Biochemist: The target is a STAS domain-containing protein from Mycobacteriaceae: MAVVSFTGTLDMRTTPQLMHALDAVIAQQPSAVIADLSSVDFMASAGMTVLITADEKCSAQTRFGVVTPDPITSRPMRLIGLHDFVSMFETLDEAVTALGGDDQPEPDQPSSAAPPPEPAPS

The starting nanobody, numbered sequentially along its chain, is: QVQLQESGGGLVQPGGSLRLSCAASGSIIKILAMGWYRQTPGNQRELVATIHIKGKIDYADSLKGRFTISRENAENTVYLQMNSLKPEDTAIYYCKYLLILTTGDLDEYWGQGTQVTVSS

In silico complex, binder last:
């Protein structure tokens, strides 16, 4: 299982960075790929296109999901019905639970912004 | 630019059938979903049926068994077969496509609407 986080604005200028990161993890054929958009503060339609493209590149061997806790990302996706194409989750924990067994949740946060105040490492 | 061409509406007696079609053309890379909605005067537009590119089909619960959505991939065309029509099915029927354009934009597109009238 691999997690790719993106921070800031997703538009035509920045979506190539996300697509390249997703391509790199998809090429490793993990059990699942999660795009974590919890730190995205704006998403243009090009961002939604990247998510659809990544889902299609994840064939039957790799499951794909998106973490969209903020309405700034989740509401536009739901309004146009994107939730019927891509599994959407409010939290990373929900995505990990739904898409994977416990084989190997990504231990490294690609974003530095996630301090984990949990009671037990696991 | 995207153009949607709807056809097949008209006047029919109760118990009759109609087949609506909607063809999409223009600068399209991919069609993600196709569907039909309807609207009666004074009401909001309501879902009739959708078909997802991966094959998932959704119907409004009250219309299951009477209406069938299908598609023709080679011509980017969605169909609605409406059987056992009732006067309450009288409405303007709109097709909707969810598309990725050659520009990379992802958006929904609506037809101009076609009138279906079921006379009592």
């Amino acid at each position: 299982m691999a997690v790719v986080s993106f921070t800031g604005t997703l538009d035509m200028r920045t979506t190539p960075q996300l697509m390249h990161a997703l391509d790199a993890v998809i090429a490793q054929q993990p059990s699942a790929v999660i795009a974590d958009l919890s730190s995205v503060d704006f998403m243009a339609s090009a961002g939604m296109t990247v998510l659809i493209t990544a889902d299609e590149k994840c064939s039957a061997q790799t499951r794909f999901g998106v973490v969209t806790p903020d309405p700034i990302t989740s509401r536009p996706m739901r309004l146009i019905g994107l939730h019927d194409f891509v599994s959407m989750f409010e939290t990373l924990d929900e995505a990990v639970t739904a898409l994977g067994g416990d084989d190997q949740p990504e231990p490294d946060q690609p974003s530095s912004a996630a301090p984990p105040p949990e009671p037990a490492p696991s | 630019q995207v153009q949607l061409q709807e056809s097949g509406g008209g006047l029919v007696q109760p118990g009759g059938s109609l087949r609506l079609s909607c063809a999409a053309s223009g600068s399209i890379i991919k069609i993600l979903a196709m569907g039909w909605y309807r609207q009666t005067p004074g009401n909001q537009r309501e879902l009739v049926a959708t078909i997802h590119i991966k094959g998932k089909i959704d119907y409004a619960d009250s219309l299951k068994g009477r209406f069938t959505i299908s598609r023709e991939n080679a011509e980017n065309t969605v169909y609605l077969q409406m059987n056992s029509l009732k006067p309450e099915d009288t409405a303007i029927y709109y097709c909707k496509y969810l598309l990725i354009l050659t520009t990379g934009d992802l958006d929904e597109y609506w037809g101009q609407g076609t009138q279906v009238t079921v006379s009592s």

Structural biologist: All the structures and binding effects here are computed predictions, and none has been measured.

Biochemist: The first design combines Leu32Ile + Ala33Thr in CDR1 with Ile100Met in CDR3. The starting nanobody has no reliable pose, so the old residues have no known contacts. Does this variant hold the target more tightly?

Structural biologist: Seemingly not; its predicted grip loosens. It also lacks a reliable pose, so no contacts explain the decline. We keep the starting sequence.

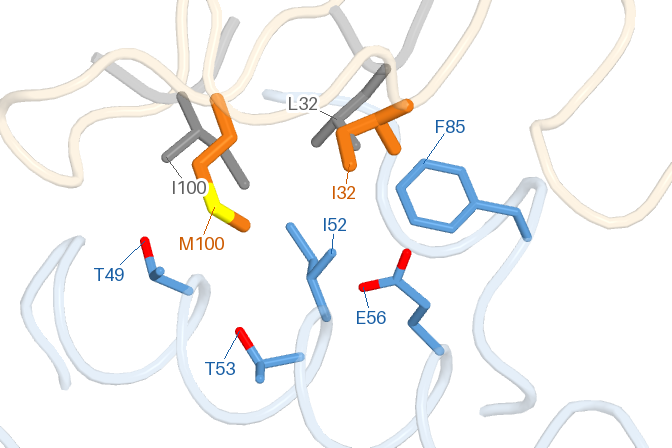
Leu32Ile and Ile100Met near target Thr49, Ile52 and Phe85, with old side chains gray, new ones orange and target residues blue. Only one of the repeated predictions is pictured each time, with dashes for its possible hydrogen bonds; the text goes by what most predictions agree on, which may be fewer bonds.

Biochemist: Next is Ile29Arg + Leu32Tyr in CDR1 with Glu108Leu in CDR3, again without known contacts. Is that affinity-enhancing, affinity-reducing or neutral?

Structural biologist: Affinity-enhancing, by prediction, and it becomes the best design so far. A definite pose emerges. Tyr32 lies against target Ile52 and Phe85 and hydrogen-bonds to target Asp55. Leu108 rests on target Ile80, while Arg29 just grazes target Thr49. Tyrosine plausibly suits a greasy patch with an acidic edge, though the three substitutions share the credit.

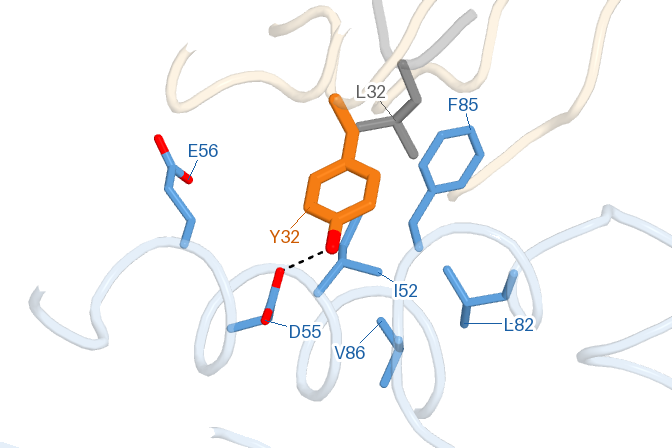
Leu32Tyr with target Ile52, Asp55 and Phe85.

Biochemist: What is the net effect of Arg29Lys + Tyr32His + Leu98Met on that design? Arg29 and Tyr32 have the contacts you describe, and Leu98 in CDR3 sits against target Ile80 and Phe85.

Structural biologist: A large predicted loss, with no dependable pose left. Changing two residues on the hydrophobic patch may undermine it, but their effects can't be separated here. All three substitutions are dropped.

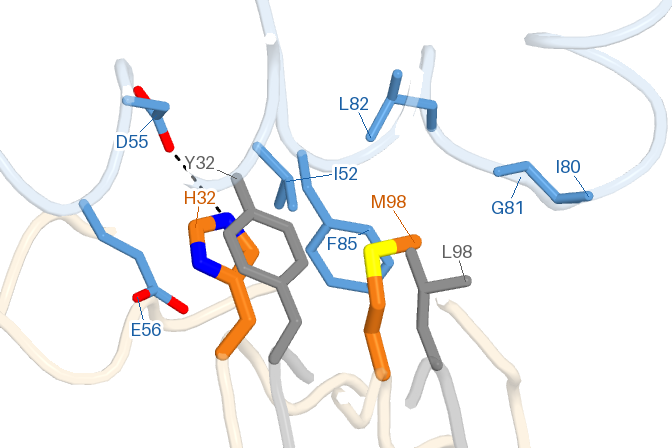
Tyr32His and Leu98Met with target Ile52, Asp55, Ile80 and Phe85.

Biochemist: In CDR2, the binder's Ile53 leans on target Glu56. Should I prioritize Ile53His?

Structural biologist: No, predicted binding falls and the pose becomes uncertain. Histidine might seem a good partner for an acid, but isoleucine's branched aliphatic shape may fit better against the glutamate's carbon chain. Ile53 stays.

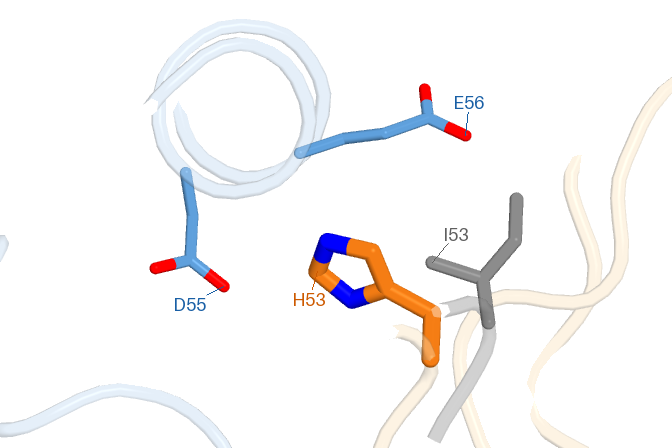
Ile53His with target Asp55 and Glu56.

Biochemist: Suppose Tyr32Trp were introduced, replacing the ring that touches target Ile52 and Phe85 and bonds to Asp55. What would happen?

Structural biologist: Binding would probably weaken. Tryptophan still meets target Ile52 but loses both Phe85 and the hydrogen bond. A bigger ring without the hydroxyl apparently can't do both jobs, so we keep tyrosine.

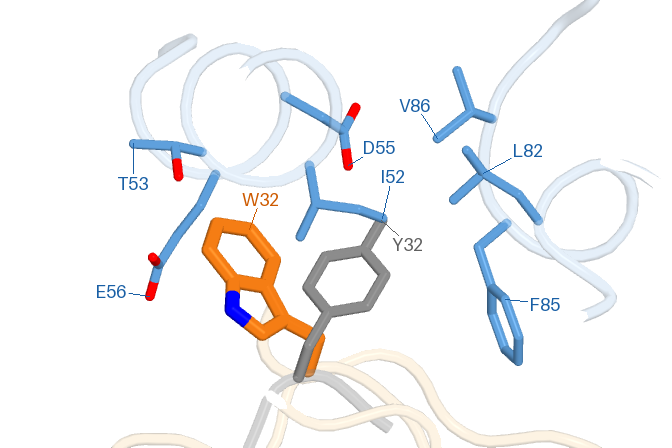
Tyr32Trp with target Ile52, Asp55 and Phe85.

Biochemist: Tyr32Lys puts a positive charge in place of that same tyrosine, beside target Asp55. Is it a gain-of-affinity substitution?

Structural biologist: No, it reduces predicted affinity, and no convincing pose remains. Lysine could in principle pair with the aspartate, but its flexible chain is probably a poor replacement for a flat ring on the hydrophobic patch. It is discarded.

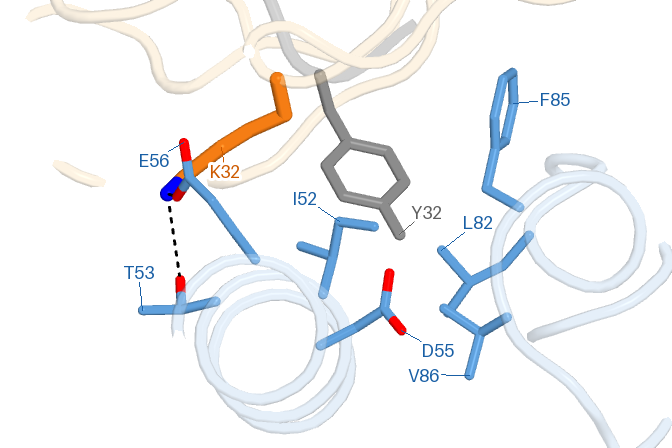
Tyr32Lys with target Ile52, Asp55 and Phe85.

Biochemist: Leu108 in CDR3 rests on target Ile80. Does the Leu108Asp variant hold on more tightly?

Structural biologist: Seemingly yes, and it becomes the best design so far. Asp108 still touches target Ile80, and the binder's Lys96 gains a hydrogen bond to that residue's backbone. The short acidic side chain may help position the lysine. Touching a hydrophobic residue, it seems, doesn't always require being hydrophobic.

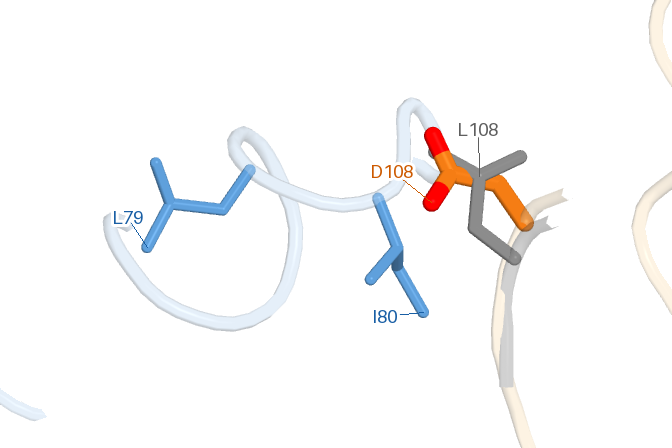
Leu108Asp with target Leu79 and Ile80.

Biochemist: How would you classify Ile53Leu + Ile100Tyr? The binder's Ile53 touches target Glu56, and its Ile100 touches target Ile52.

Structural biologist: Strongly affinity-reducing in the prediction, so neither is kept. Leu53 retains its contact, Tyr100 reaches both Thr49 and Ile52 on the target, and Tyr32 picks up target Glu56. But the binder's Leu106 loses target Met48. The bulky tyrosine may displace its CDR3 neighbor, although Leu53 could contribute too. Added contacts need not mean a better fit.

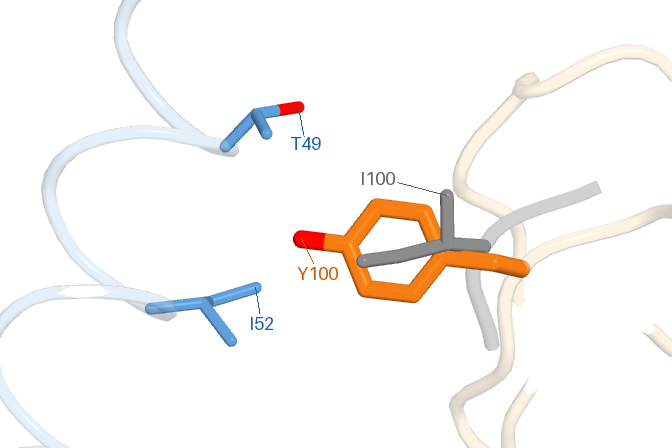
Ile100Tyr with target Thr49 and Ile52.

Biochemist: The binder's His52, in CDR2, hydrogen-bonds to target Asp55. What is the net effect of His52Asp?

Structural biologist: A net gain in predicted binding, giving a new best design so far. Asp52 lies against target Phe85 instead, and Tyr32 loses a contact with target Val86. The contacts don't readily explain the gain, though they suggest that the histidine's hydrogen bond is dispensable.

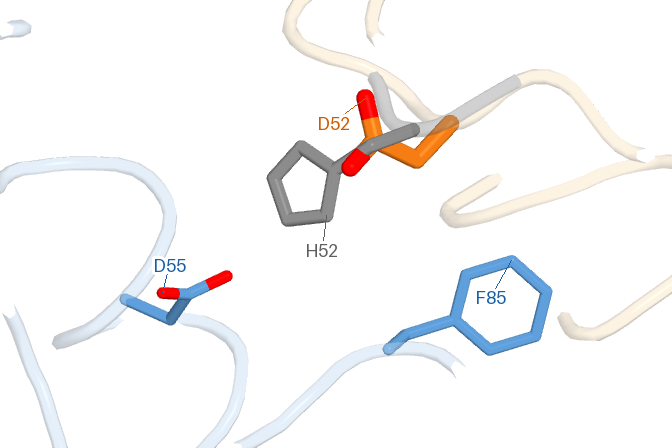
His52Asp with target Asp55 and Phe85.

Biochemist: Thr50 in CDR2 touches target Phe85, and Ile100 now touches target Thr49 and Ile52. Should I prioritize Thr50His + Ile100Val?

Structural biologist: Yes, predicted binding rises, and we carry both forward. His50 spans target Asp84 and Phe85. Val100 keeps only target Thr49, while Leu106 gains target Leu82. Histidine may cover more surface, and the smaller valine may let CDR3 settle, but neither substitution is assessed alone.

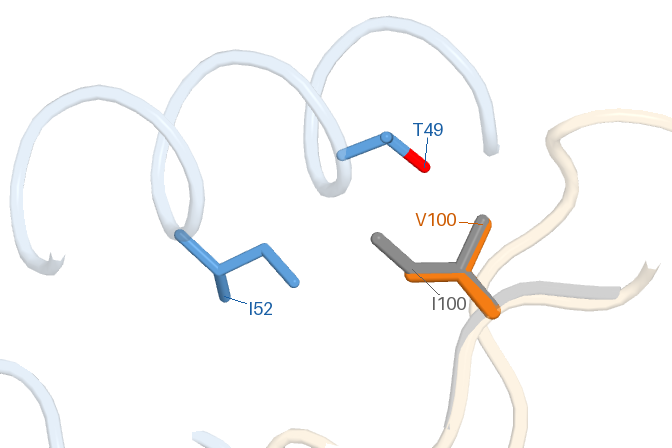
Ile100Val with target Thr49 and Ile52.

Biochemist: Suppose we introduce Ala33Glu + Asp107Ser. Ala33 sits against target Phe85, and Asp107 in CDR3 only brushes target Ile80. What would happen?

Structural biologist: Binding would probably weaken sharply, and the model no longer settles on a pose. I suspect the glutamate, which puts a long, charged side chain where a methyl group meets an aromatic ring. The serine can't be cleared, however, and both are dropped.

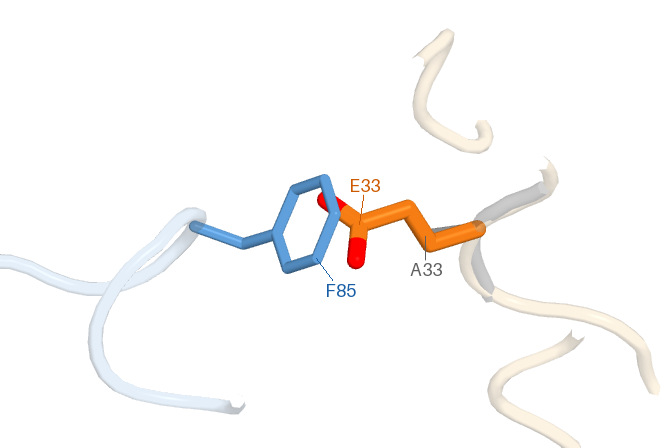
Ala33Glu, laid onto the earlier design's pose, with target Phe85.

Biochemist: In CDR1, Lys30 forms a salt bridge with target Glu56, and Ala33 touches target Phe85. Is Lys30Glu + Ala33Arg a gain-of-affinity pair?

Structural biologist: No, predicted affinity drops greatly, so neither is kept. Arg33 touches target Phe85 and makes a salt bridge with Asp84, but Glu30 finds no stable partner and the pose shifts. Tyr32 switches its hydrogen bond from target Asp55 to Glu56 and leaves Leu82, while His50 loses target Asp84. Charge repulsion at position 30 and crowding at 33 are both plausible causes.

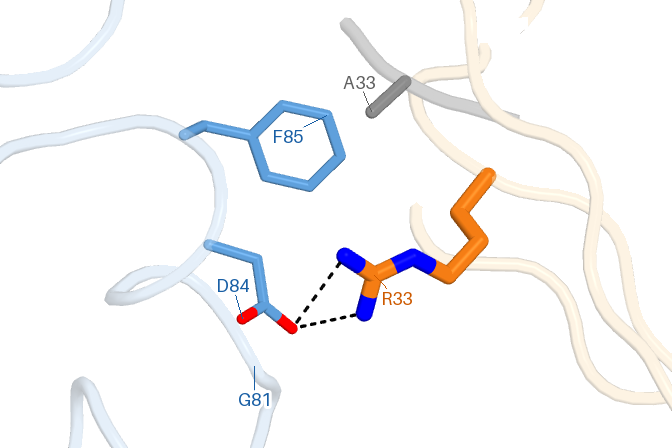
Ala33Arg with target Asp84 and Phe85.

Biochemist: In the best design so far, Tyr32 touches target Ile52, Leu82 and Phe85 and bonds to Asp55. Does Tyr32Leu, restoring the original residue, tighten the grip?

Structural biologist: Seemingly not; the predicted grip is far looser, with no trustworthy pose. Leucine is hydrophobic but lacks tyrosine's reach and hydroxyl. This isolated reversal suggests that the interface depends heavily on Tyr32, which stays.

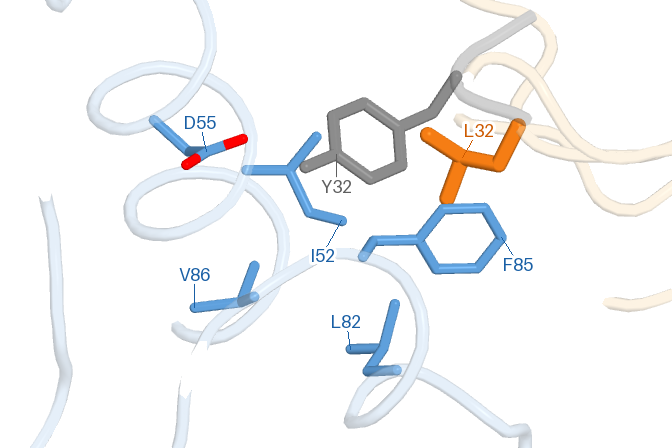
Tyr32Leu with target Ile52, Asp55, Leu82 and Phe85.

Biochemist: And Tyr32His alone, replacing those same contacts with a smaller polar ring: enhancing, reducing or neutral?

Structural biologist: Affinity-reducing, as modelled. His32 touches target Ile52 and Glu56 but misses Leu82, Phe85 and the bond to Asp55. Val100 also loses target Thr49, and Leu106 loses target Ile52. The shorter ring probably can't span the site, and the disturbance seems to spread to CDR3. We keep tyrosine.

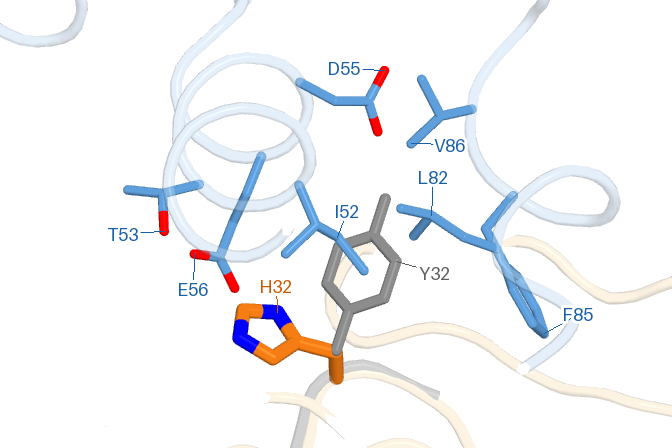
Tyr32His with target Ile52, Asp55, Glu56 and Phe85.

Biochemist: Lys54 in CDR2 hydrogen-bonds to the backbone of target Asp55 and Cys58. Leu106 nestles among target Met48, Ile52, Ile80 and Leu82, with its backbone bonded to Ser45. Asp108 touches target Ile80. What is the net effect of Lys54Ala + Leu106Trp + Asp108Ile?

Structural biologist: A large predicted loss that leaves the pose unresolved. Alanine can't make lysine's side-chain bonds, tryptophan may overfill leucine's niche, and isoleucine removes the acid that may support Lys96. Any of these could be responsible, and none is kept.

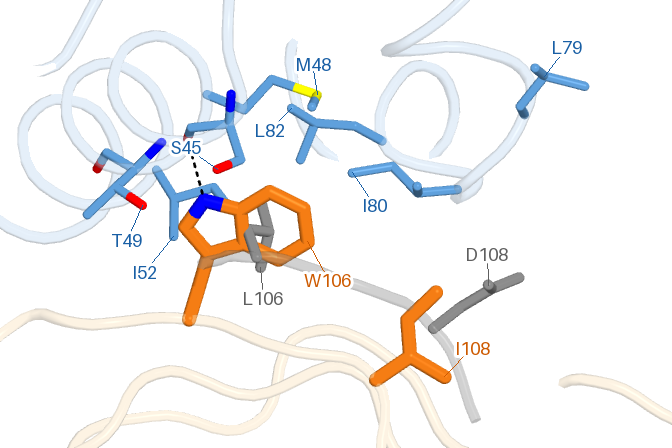
Leu106Trp and Asp108Ile with target Met48, Ile52, Ile80 and Leu82.

Biochemist: Should I prioritize Tyr32Leu + Ala33Arg + Ile53Tyr? Tyr32 links the target's hydrophobic patch to Asp55, Ala33 touches target Phe85, and Ile53 touches target Glu56.

Structural biologist: No, predicted binding falls steeply. Leu32 keeps only target Ile52. Tyr53 reaches target Ile52 and Phe85, Arg33 pairs with target Asp84 and touches Phe85, and Asp105 gains a hydrogen bond to target Ser45. However, His50 loses target Asp84 and Phe85, and Lys54 loses its bond to the target's Asp55 backbone. The new contacts apparently can't make up for these losses and the missing Tyr32, so all three are dropped.

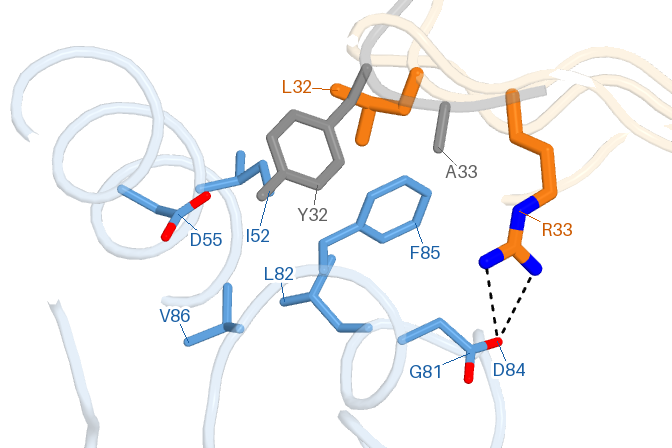
Tyr32Leu and Ala33Arg with target Ile52, Asp55, Asp84 and Phe85.

Biochemist: Which design comes out best overall?

Structural biologist: The one carrying Ile29Arg + Leu32Tyr + Thr50His + His52Asp + Ile100Val + Glu108Asp. It has a confidently modelled interface and is predicted to bind far better than the start. Its sequence is: QVQLQESGGGLVQPGGSLRLSCAASGSIRKIYAMGWYRQTPGNQRELVAHIDIKGKIDYADSLKGRFTISRENAENTVYLQMNSLKPEDTAIYYCKYLLVLTTGDLDDYWGQGTQVTVSS

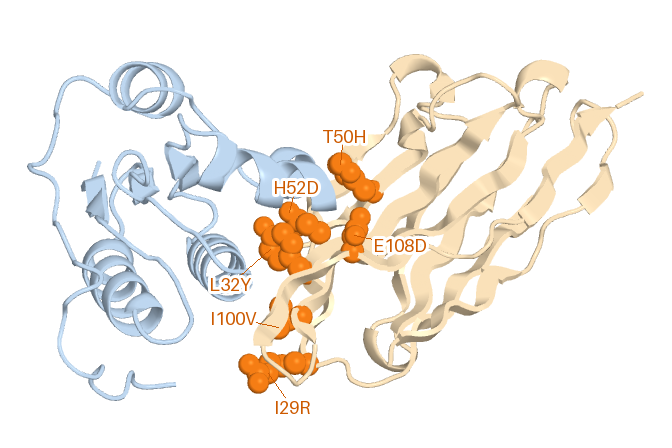
The whole final complex, with the target pale blue, the binder pale orange and side chains that differ from the start as orange spheres.

Biochemist: So what does this target want from a binder?

Structural biologist: The predictions favor close coverage of its hydrophobic surface, formed by Met48, Ile52, Ile80, Leu82 and Phe85, with polar partners around the rim. The clearest requirement is tyrosine at binder position 32, whose ring covers that surface while its hydroxyl reaches target Asp55. Tryptophan, lysine, leucine and histidine each do worse. The binder's Leu98 and Leu106 supply aliphatic packing, and its Ala33, His50 and Asp52 surround target Phe85.

At the rim, the favored design sets Lys30 and Ile53 against target Glu56, uses Lys54 and Lys96 to bond to the target's backbone, and places a short acid at 108. CDR3 backbone bonds from Gly104 and Leu106 reach target Thr49 and Ser45, respectively.

The predictions argue against histidine at binder position 53. More tentatively, since these changes come only in combinations, they disfavor larger residues at 33, 100 and 106, an acid at 30, and removing the lysine at 54. A new salt bridge or extra packing appears to be a poor trade when it unsettles the existing fit.